A binder for this site has to grip a helix and the edge of a neighboring strand, where acidic and basic side chains lie among small nonpolar patches. It must cover those patches without stranding charged groups that would otherwise be surrounded by water. The target is D,D-heptose 1,7-bisphosphate phosphatase from Pyramidobacter, possibly a single domain of it, and the binder is a 94-residue minibinder. Every structure and binding effect here is computed, not measured.

Target sequence: MNKKKWVILDRDGTIIEEKNYLRRPEQVALLPGAAEGLRLLCERGYVLTVVTNQSGVGRGYFTMDDVDRVHCRLTELLAERGITLQGIYVCPHRADQRCACRKPAVGLISRASADCGLDGDDIAAVIGDKESDMQFGKNLASPVILLMSGYGREERARGVSADFYAEDLLQAACWLLERQK

Starting binder: RREVIDIIDRSGNVFRVSAFLKDGILFVVVFVRRDYVSRPRTLRFPADDDDSFRLRYRFLGDDVVFFLYRRRNGRSYRLPFRFRLDGNRLRLLR

Computed backbone of the complex, before any changes:
Amino acid sequence: MNKKKWVILDRDGTIIEEKNYLRRPEQVALLPGAAEGLRLLCERGYVLTVVTNQSGVGRGYFTMDDVDRVHCRLTELLAERGITLQGIYVCPHRADQRCACRKPAVGLISRASADCGLDGDDIAAVIGDKESDMQFGKNLASPVILLMSGYGREERARGVSADFYAEDLLQAACWLLERQK
Amino acid sequence: RREVIDIIDRSGNVFRVSAFLKDGILFVVVFVRRDYVSRPRTLRFPADDDDSFRLRYRFLGDDVVFFLYRRRNGRSYRLPFRFRLDGNRLRLLR
Repeated sequence: MNKKKWVILDRDGTIIEEKNYLRRPEQVALLPGAAEGLRLLCERGYVLTVVTNQSGVGRGYFTMDDVDRVHCRLTELLAERGITLQGIYVCPHRADQRCACRKPAVGLISRASADCGLDGDDIAAVIGDKESDMQFGKNLASPVILLMSGYGREERARGVSADFYAEDLLQAACWLLERQK
Repeated sequence: RREVIDIIDRSGNVFRVSAFLKDGILFVVVFVRRDYVSRPRTLRFPADDDDSFRLRYRFLGDDVVFFLYRRRNGRSYRLPFRFRLDGNRLRLLR
């Protein structure tokens, strides 16, 4: 049986604690349940890809060098816990720049698909904490999971819909694994 | 403790390579970014808690090759650990 094996994740408020314009590796902290959920998905053969909007770069608040240090630290924390990311895809633009890569636009997924050999039919879920993540996943015809971390409770209160509302990545991973049985 | 190298190769690939010990395992994290896309890779080696490590690099033409040395009791031994970027993929060199 052919099973969907690609999970696409936001960074802030999804894997790590949301901090306004996070720019230093010391600020990287895994959310409760994040390591456990991601590890379960890795153990079941899912390919994990991060897609993140980092408008602080386009606004001049920090540089891609700052982003690299943050992402290297994230990778270290995940590696200690047996978690591997396929890649991390960054949109550096301001919201008003009308780029093709800022979520909910899907331009970064075409690049990620080419890089990892998976296509849109292989997407098992898009997981995030913001309305833009849910719309991004809907634009990909993917199941969408809204986490209650980060902005998720606020987004749900505003009426943002998802296929599942999860307290954390562990609960999201468990829901996804149940669907694949 | 943690050894870190930050370099940019001639093709514009940004490398950040870190090596650190945890619970008897040497982790080597290879973070490579081109443009706005990065592809992390992790290597794991058994190690003693008393070991220390050094990272080195050299340019071989347009490629960058990384080397890992283990330091034990004041002596350094090069581990059979080299890698370079081949297109957009990291390749372990033997």

Mutations always refer to the binder. Each variant is made from, and compared with, the parent: the best design so far, initially the starting binder.

## Variant 1

Binder F20 lies against target E76 and E80, F31 against target D68, H71 and C72, and F15 makes no lasting contact. What does F15W/F20W/F31Y do?

Result: Computed binding goes up, and this becomes the parent. W20 and Y31 keep the packing and add hydrogen bonds to target E80 and D68, respectively; W15 stays clear. Rings with donor groups plausibly suit these carboxylates, but no mutation can be credited alone.

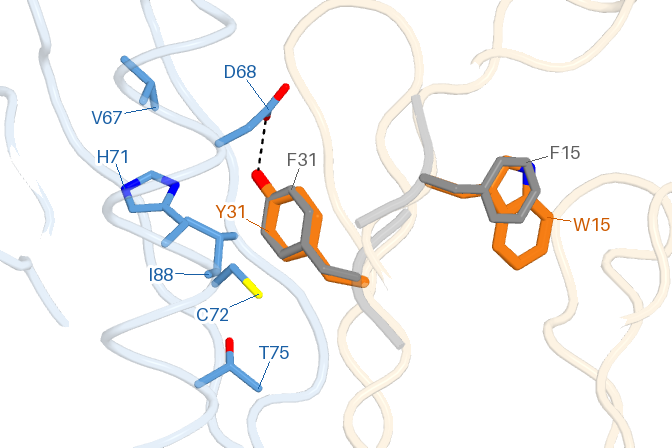
F31Y and F15W, with target D68, H71 and C72; in close-ups, old side chains are gray, new ones orange and target residues blue. Only one of the repeated predictions is pictured each time, with dashes for its possible hydrogen bonds; only those that persist from model to model count as bonds in the text.

## Variant 2

Binder R16 touches target D68 and C72, near R69. Y31 hydrogen-bonds to target D68, and R33 forms a salt bridge with it. How does R16A/Y31F/R33L fare?

Result: It is far inferior by the computed score. A16 only grazes target C72, F31 leaves D68, and L33 packs without pairing charges. Covering that carboxylate while removing its polar partners is probably costly.

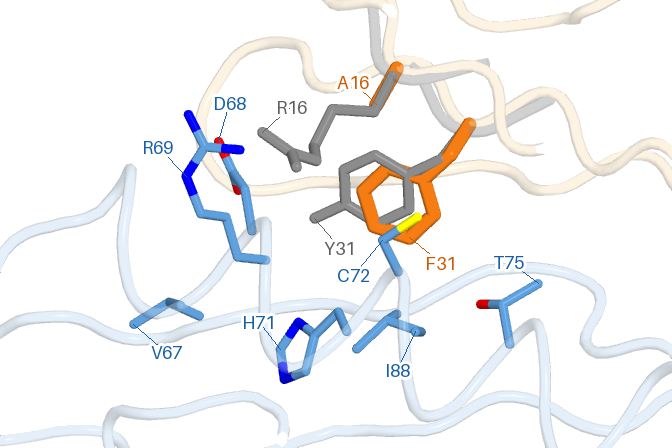
Y31F and R16A, with target D68, R69, H71 and C72.

## Variant 3

Binder R2 pairs with target E76 near R73, F27 rests on target A79 and E80, and R41 has no steady partner. What follows from R2K/F27Y/R41Y?

Result: Computed binding holds level, and the parent stays. K2 keeps the salt bridge, Y27 keeps the packing and Y41 remains unengaged, so the interface chemistry hardly changes.

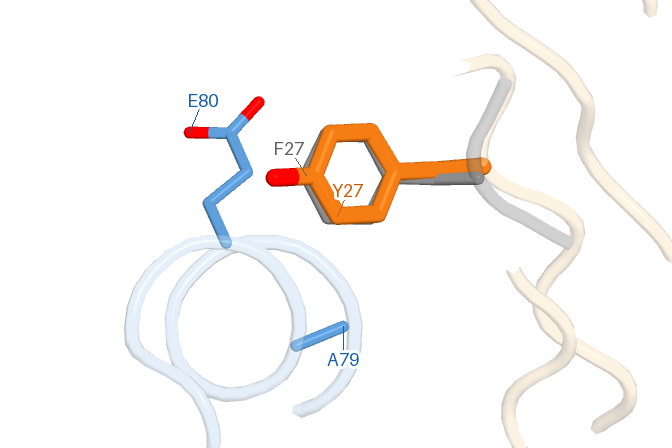
F27Y, with target A79 and E80.

## Variant 4

Binder R16 and Y31 both contact target D68 and C72, while N88 brushes target D115. What is the effect of R16A/Y31R/N88H?

Result: Computed binding goes down sharply. R31 gains a salt bridge to target D68 but loses the packing on H71, and neither A16 nor H88 holds a contact. The new charge pair apparently cannot replace the ring and the reach of R16.

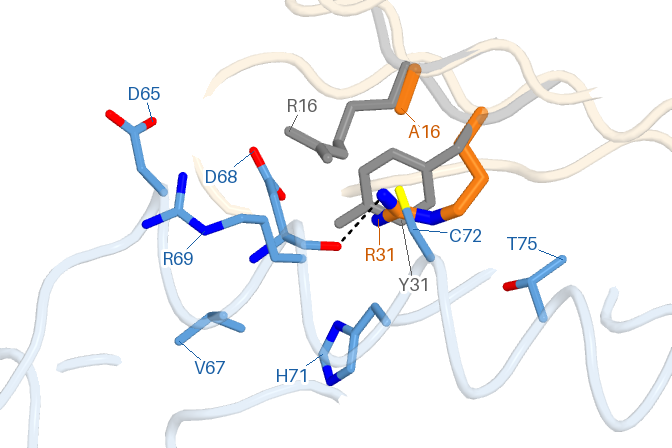
Y31R and R16A, with target D68, H71, C72 and T75.

## Variant 5

Binder R33 pairs with target D68 and touches M64, P40 sits on target T75 and L85, and N88 skims target D115. Where does R33P/P40A/N88R rank?

Result: It ties with the parent by the computed score and is not kept. P33 loses the salt bridge and A40 barely reaches target T75, but R88 pairs with target D115. Gains may offset losses, or the R33 bridge may be dispensable.

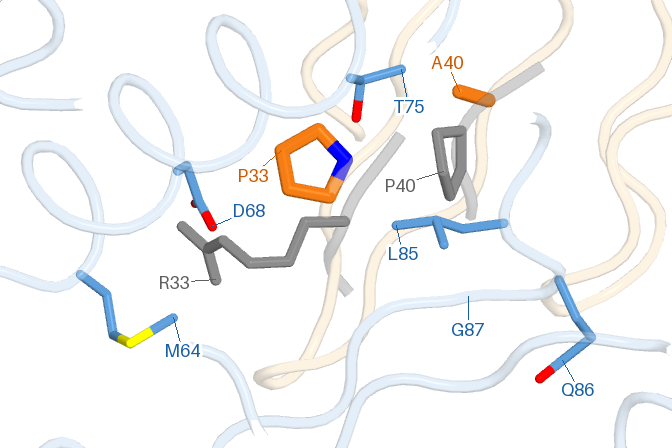
R33P and P40A, with target M64, D68, T75 and L85.

## Variant 6

Binder R2 pairs with target E76, F27 touches target A79 and E80, and Y36 covers target M64, V90 and P92. What happens with R2M/F27Y/Y36R?

Result: Computed binding goes down. M2 cannot form the salt bridge, and Y27 touches only target E80. R36 keeps a backbone hydrogen bond to target V90 but leaves M64 and brings positive charge near R111. Since F27Y was tolerated in variant 3, the other mutations are likelier causes.

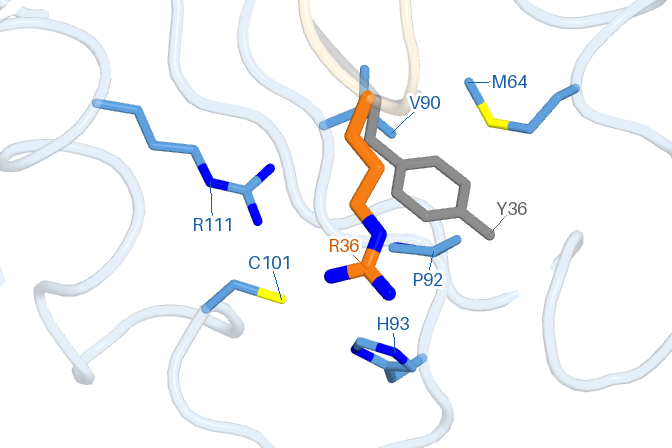
Y36R, with target M64, V90, P92 and R111.

## Variant 7

Binder F27 meets target A79 and E80, V29 meets target T75 and E76, and R39 pairs with target D115. How does F27L/V29I/R39Y compare?

Result: Computed binding is about the same, so the parent stands. I29 reaches target A79 as L27 lets go of it, and Y39 hydrogen-bonds to target R111 and D115. These may compensate for the salt bridges lost from binder positions 39 and 22.

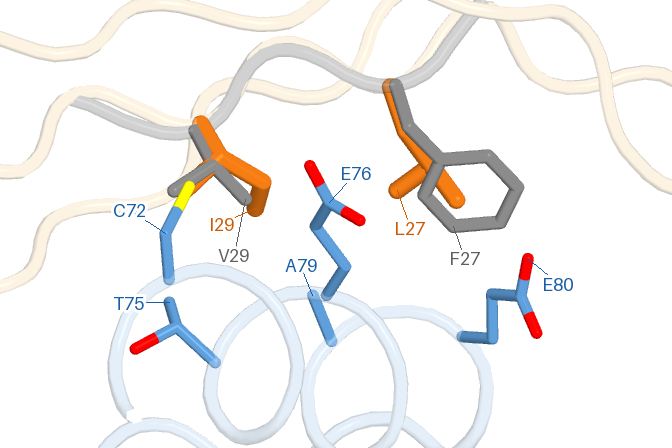
V29I and F27L, with target T75, E76, A79 and E80.

## Variant 8

Binder K22 and R39 pair with target E80 and D115, respectively, and V37 packs against target Y89 and R111. What does K22I/V37A/R39D bring?

Result: The variant is far inferior by the computed score. It cannot be placed reliably on the target, so its contacts are unknown. Lost charge pairing, reduced packing and an acid near target D115 could all contribute.

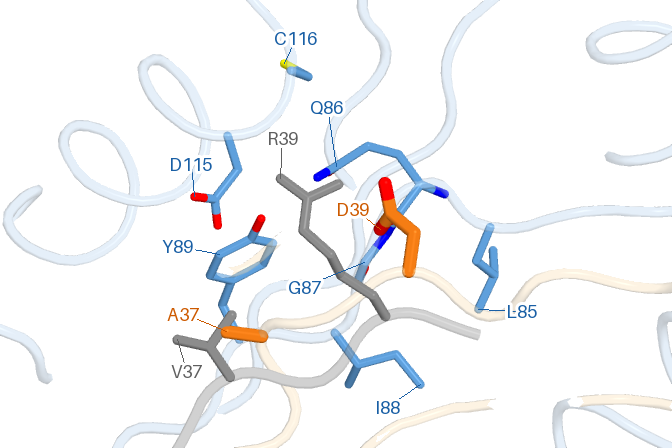
V37A and R39D, overlaid on the parent's pose, with target Y89 and D115.

## Variant 9

Binder R33 pairs with target D68 and touches M64, D35 grazes target M64, and R39 pairs with target D115. What comes of R33Y/D35E/R39E?

Result: Computed binding goes down a long way. Y33 touches only target D68, while E35 and E39 scarcely reach target R111 and Q86, respectively. Both salt bridges vanish, and, as in variant 8, an acid at position 39 may be repelled by target D115.

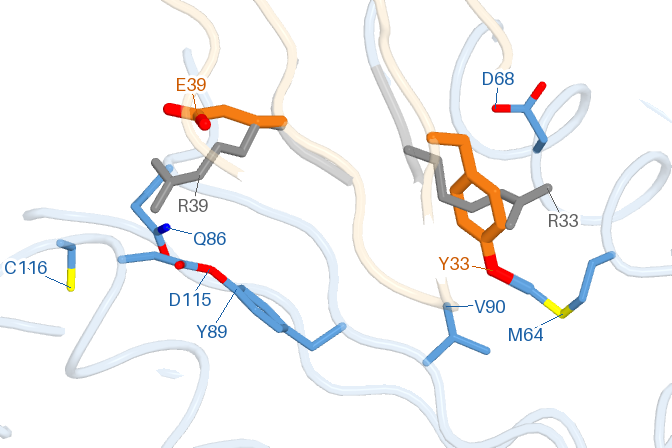
R33Y and R39E, with target M64, D68, Q86 and D115.

## Variant 10

Binder F27 contacts target A79 and E80, S38 makes a backbone hydrogen bond with target I88, and P40 lies on target T75 and L85. How does F27Y/S38A/P40A do?

Result: It is superior by the computed score and becomes the parent. A38 keeps the backbone bond, Y27 touches only target E80, and A40 barely meets T75. These contacts do not explain the gain, though removing proline might let the binder's strand settle more easily.

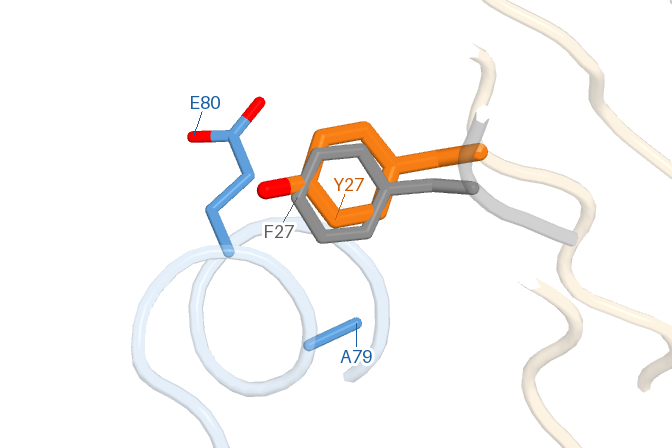
F27Y, with target A79 and E80.

## Variant 11

Binder R41, P80 and G87 have no lasting contact with the target. What is predicted for R41Y/P80A/G87N?

Result: Computed binding barely moves, and the parent remains. Of the new residues, only N87 so much as brushes the target, at D115, which probably leaves little to gain or lose.

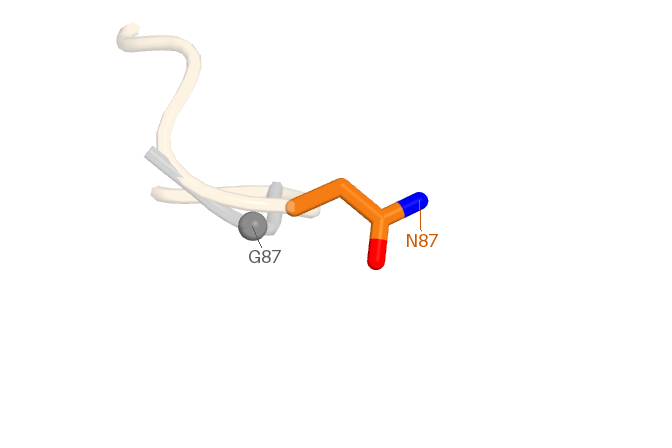
G87N, with no target residue near enough to draw.

## Variant 12

Binder E3, S52 and D86 also lack steady target partners. Does E3Q/S52P/D86S shift the ranking?

Result: The computed score is essentially unchanged, so the mutations are dropped. None of the new residues engages the target, and removing these peripheral acids seems to matter little.

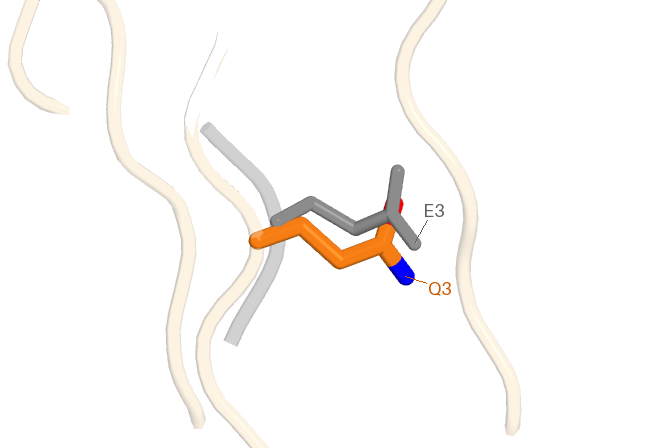
E3Q, with no target residue within drawing range.

## Variant 13

Binder W20 and Y31 hydrogen-bond to target E80 and D68, respectively, and the A38 backbone bonds to target I88. What does W20Y/Y31F/A38G change?

Result: Computed binding stays about even, and the parent is retained. Y20 still bonds to target E80, G38 keeps the backbone link, and F31 preserves the packing without a hydroxyl. Y31F alone therefore seems unlikely to explain the large loss in variant 2.

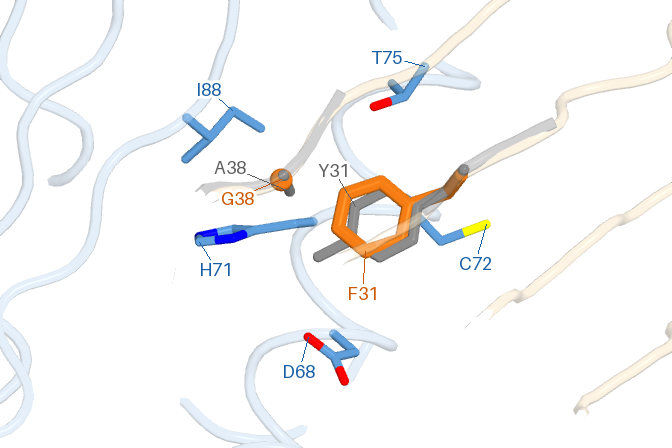
Y31F and A38G, with target D68, H71, C72 and I88.

## Variant 14

Binder R16 touches target C72 near R69, R33 pairs with target D68, and V37 lies against target Y89 and R111. How does R16F/R33H/V37I perform?

Result: By the computed score it is inferior. F16 spreads over target D68, R69 and C72, H33 hydrogen-bonds to D68, and I37 keeps the valine's partners. Extra packing may not repay the removal of both arginines near an acid.

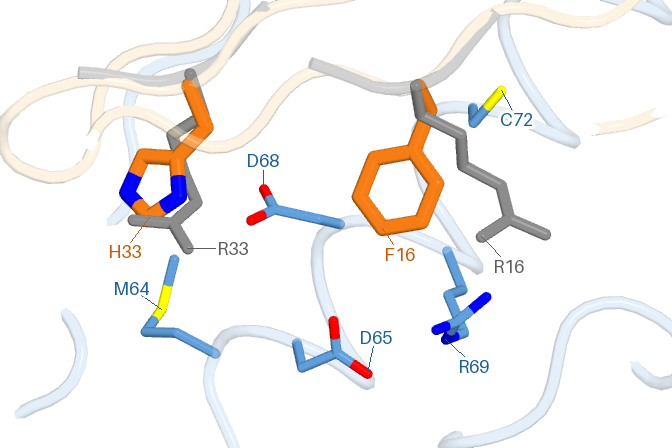
R16F and R33H, with target M64, D68, R69 and C72.

## Variant 15

Along the target helix, binder Y27 touches E80, V29 touches T75 and E76, and Y31 covers D68, H71 and C72. What is the outcome of Y27H/V29H/Y31T?

Result: Computed binding goes down steeply. H29 gains hydrogen bonds to target T75 and the E76 backbone, but H27 loses contact and T31 reaches only C72. Binder W20 and K22 also lose their polar links to target E80. Smaller or more polar residues probably fit this helix face poorly.

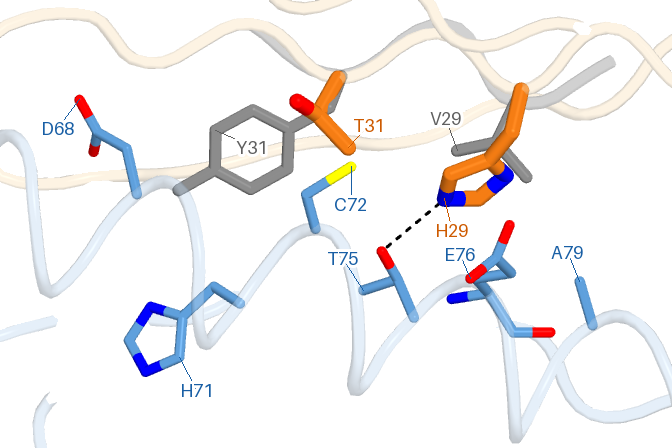
V29H and Y31T, with target D68, H71, C72, T75 and E76.

## Variant 16

Binder W20 and Y27 both touch target E80, with W20 donating a hydrogen bond, and Y31 bonds to target D68. Where does W20F/Y27F/Y31F land?

Result: It matches the parent by the computed score and is set aside. The phenylalanines keep the packing and forgo the hydrogen bonds. Ring contact thus seems more important than the donors, which weakens the hydrogen-bond explanation for variant 1.

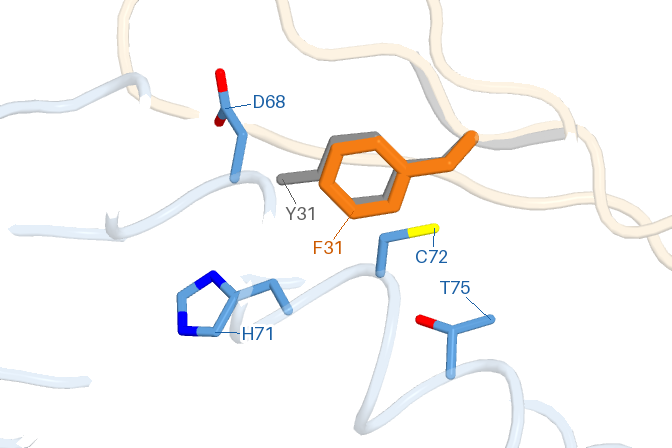
Y31F, with target D68, H71 and C72.

## Variant 17

Binder K22 and R33 pair with target E80 and D68, respectively, and A38 bonds through its backbone to target I88. What does K22N/R33Y/A38I produce?

Result: A large drop in computed binding follows. N22 and Y33 form no salt bridges. I38 adds packing on target H71 and I88, yet binder V29 loses target T75 and E76. The bulkier residue may wedge the surfaces apart, though the lost charges could equally be responsible.

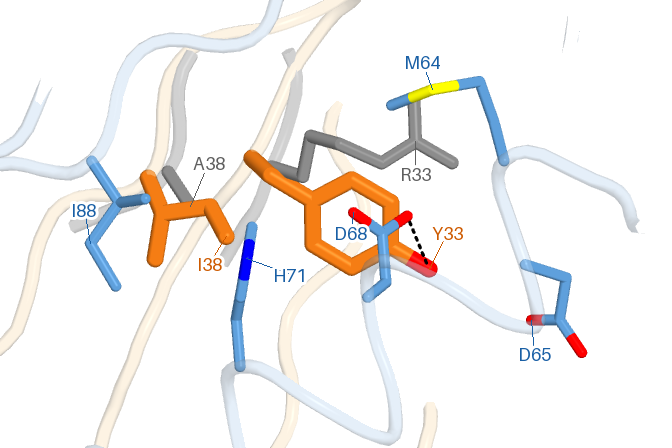
A38I and R33Y, with target D68, H71 and I88.

## Variant 18

Binder W20 lies on target E76 and hydrogen-bonds to E80, while L79 and D86 have no steady partners. What about W20F/L79V/D86S?

Result: Computed binding is much as before, and the parent stays. F20 still packs against both target glutamates, and V79 and S86 remain unengaged. Again the ring seems sufficient.

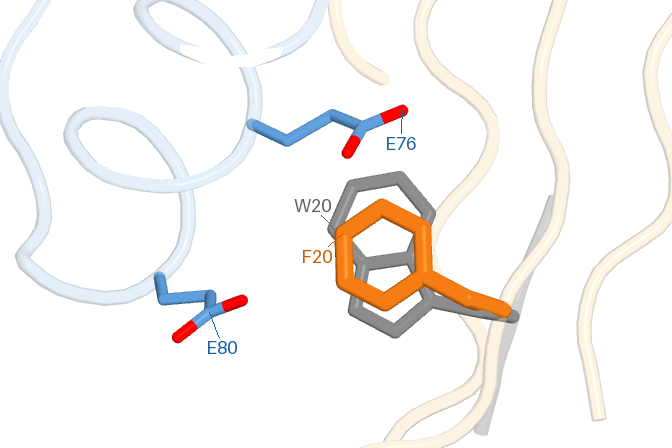
W20F, with target E76 and E80.

## What the target wants

The best design is variant 10, carrying F15W/F20W/F27Y/F31Y/S38A/P40A. It is far superior to the start by the computed score, and its interface is predicted with confidence.

Final binder: RREVIDIIDRSGNVWRVSAWLKDGILYVVVYVRRDYVARARTLRFPADDDDSFRLRYRFLGDDVVFFLYRRRNGRSYRLPFRFRLDGNRLRLLR

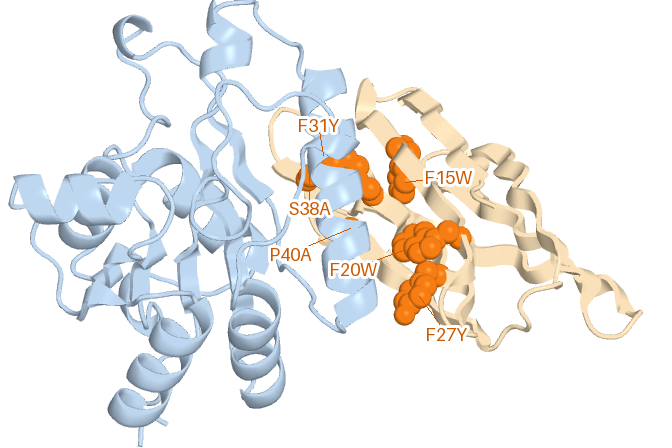
The final complex, with the target pale blue, the binder pale orange and side chains that differ from the start as orange spheres.

Against the target helix, the predictions favor aromatic rings at binder positions 20 and 31, with hydrogen-bond donors optional. Position 27 accepts a ring or leucine, and position 29 valine or isoleucine. They also favor basic residues around this packing: binder R2, K22 and R33 pair with target E76, E80 and D68, respectively, and every variant that replaces R16 ranks lower.

Along the target strand, the favored design uses backbone hydrogen bonds from binder Y36 and A38 to target V90 and I88. Y36 also covers target M64 and P92, V37 meets target Y89 and R111, and positions 38 and 40 are small.

The predictions argue against acids at binder position 39, losing the ring at 31, arginine at 36, bulk at 38, and stripping several partners from the target's carboxylates at once. Because mutations always come in groups, each single-position preference remains an inference.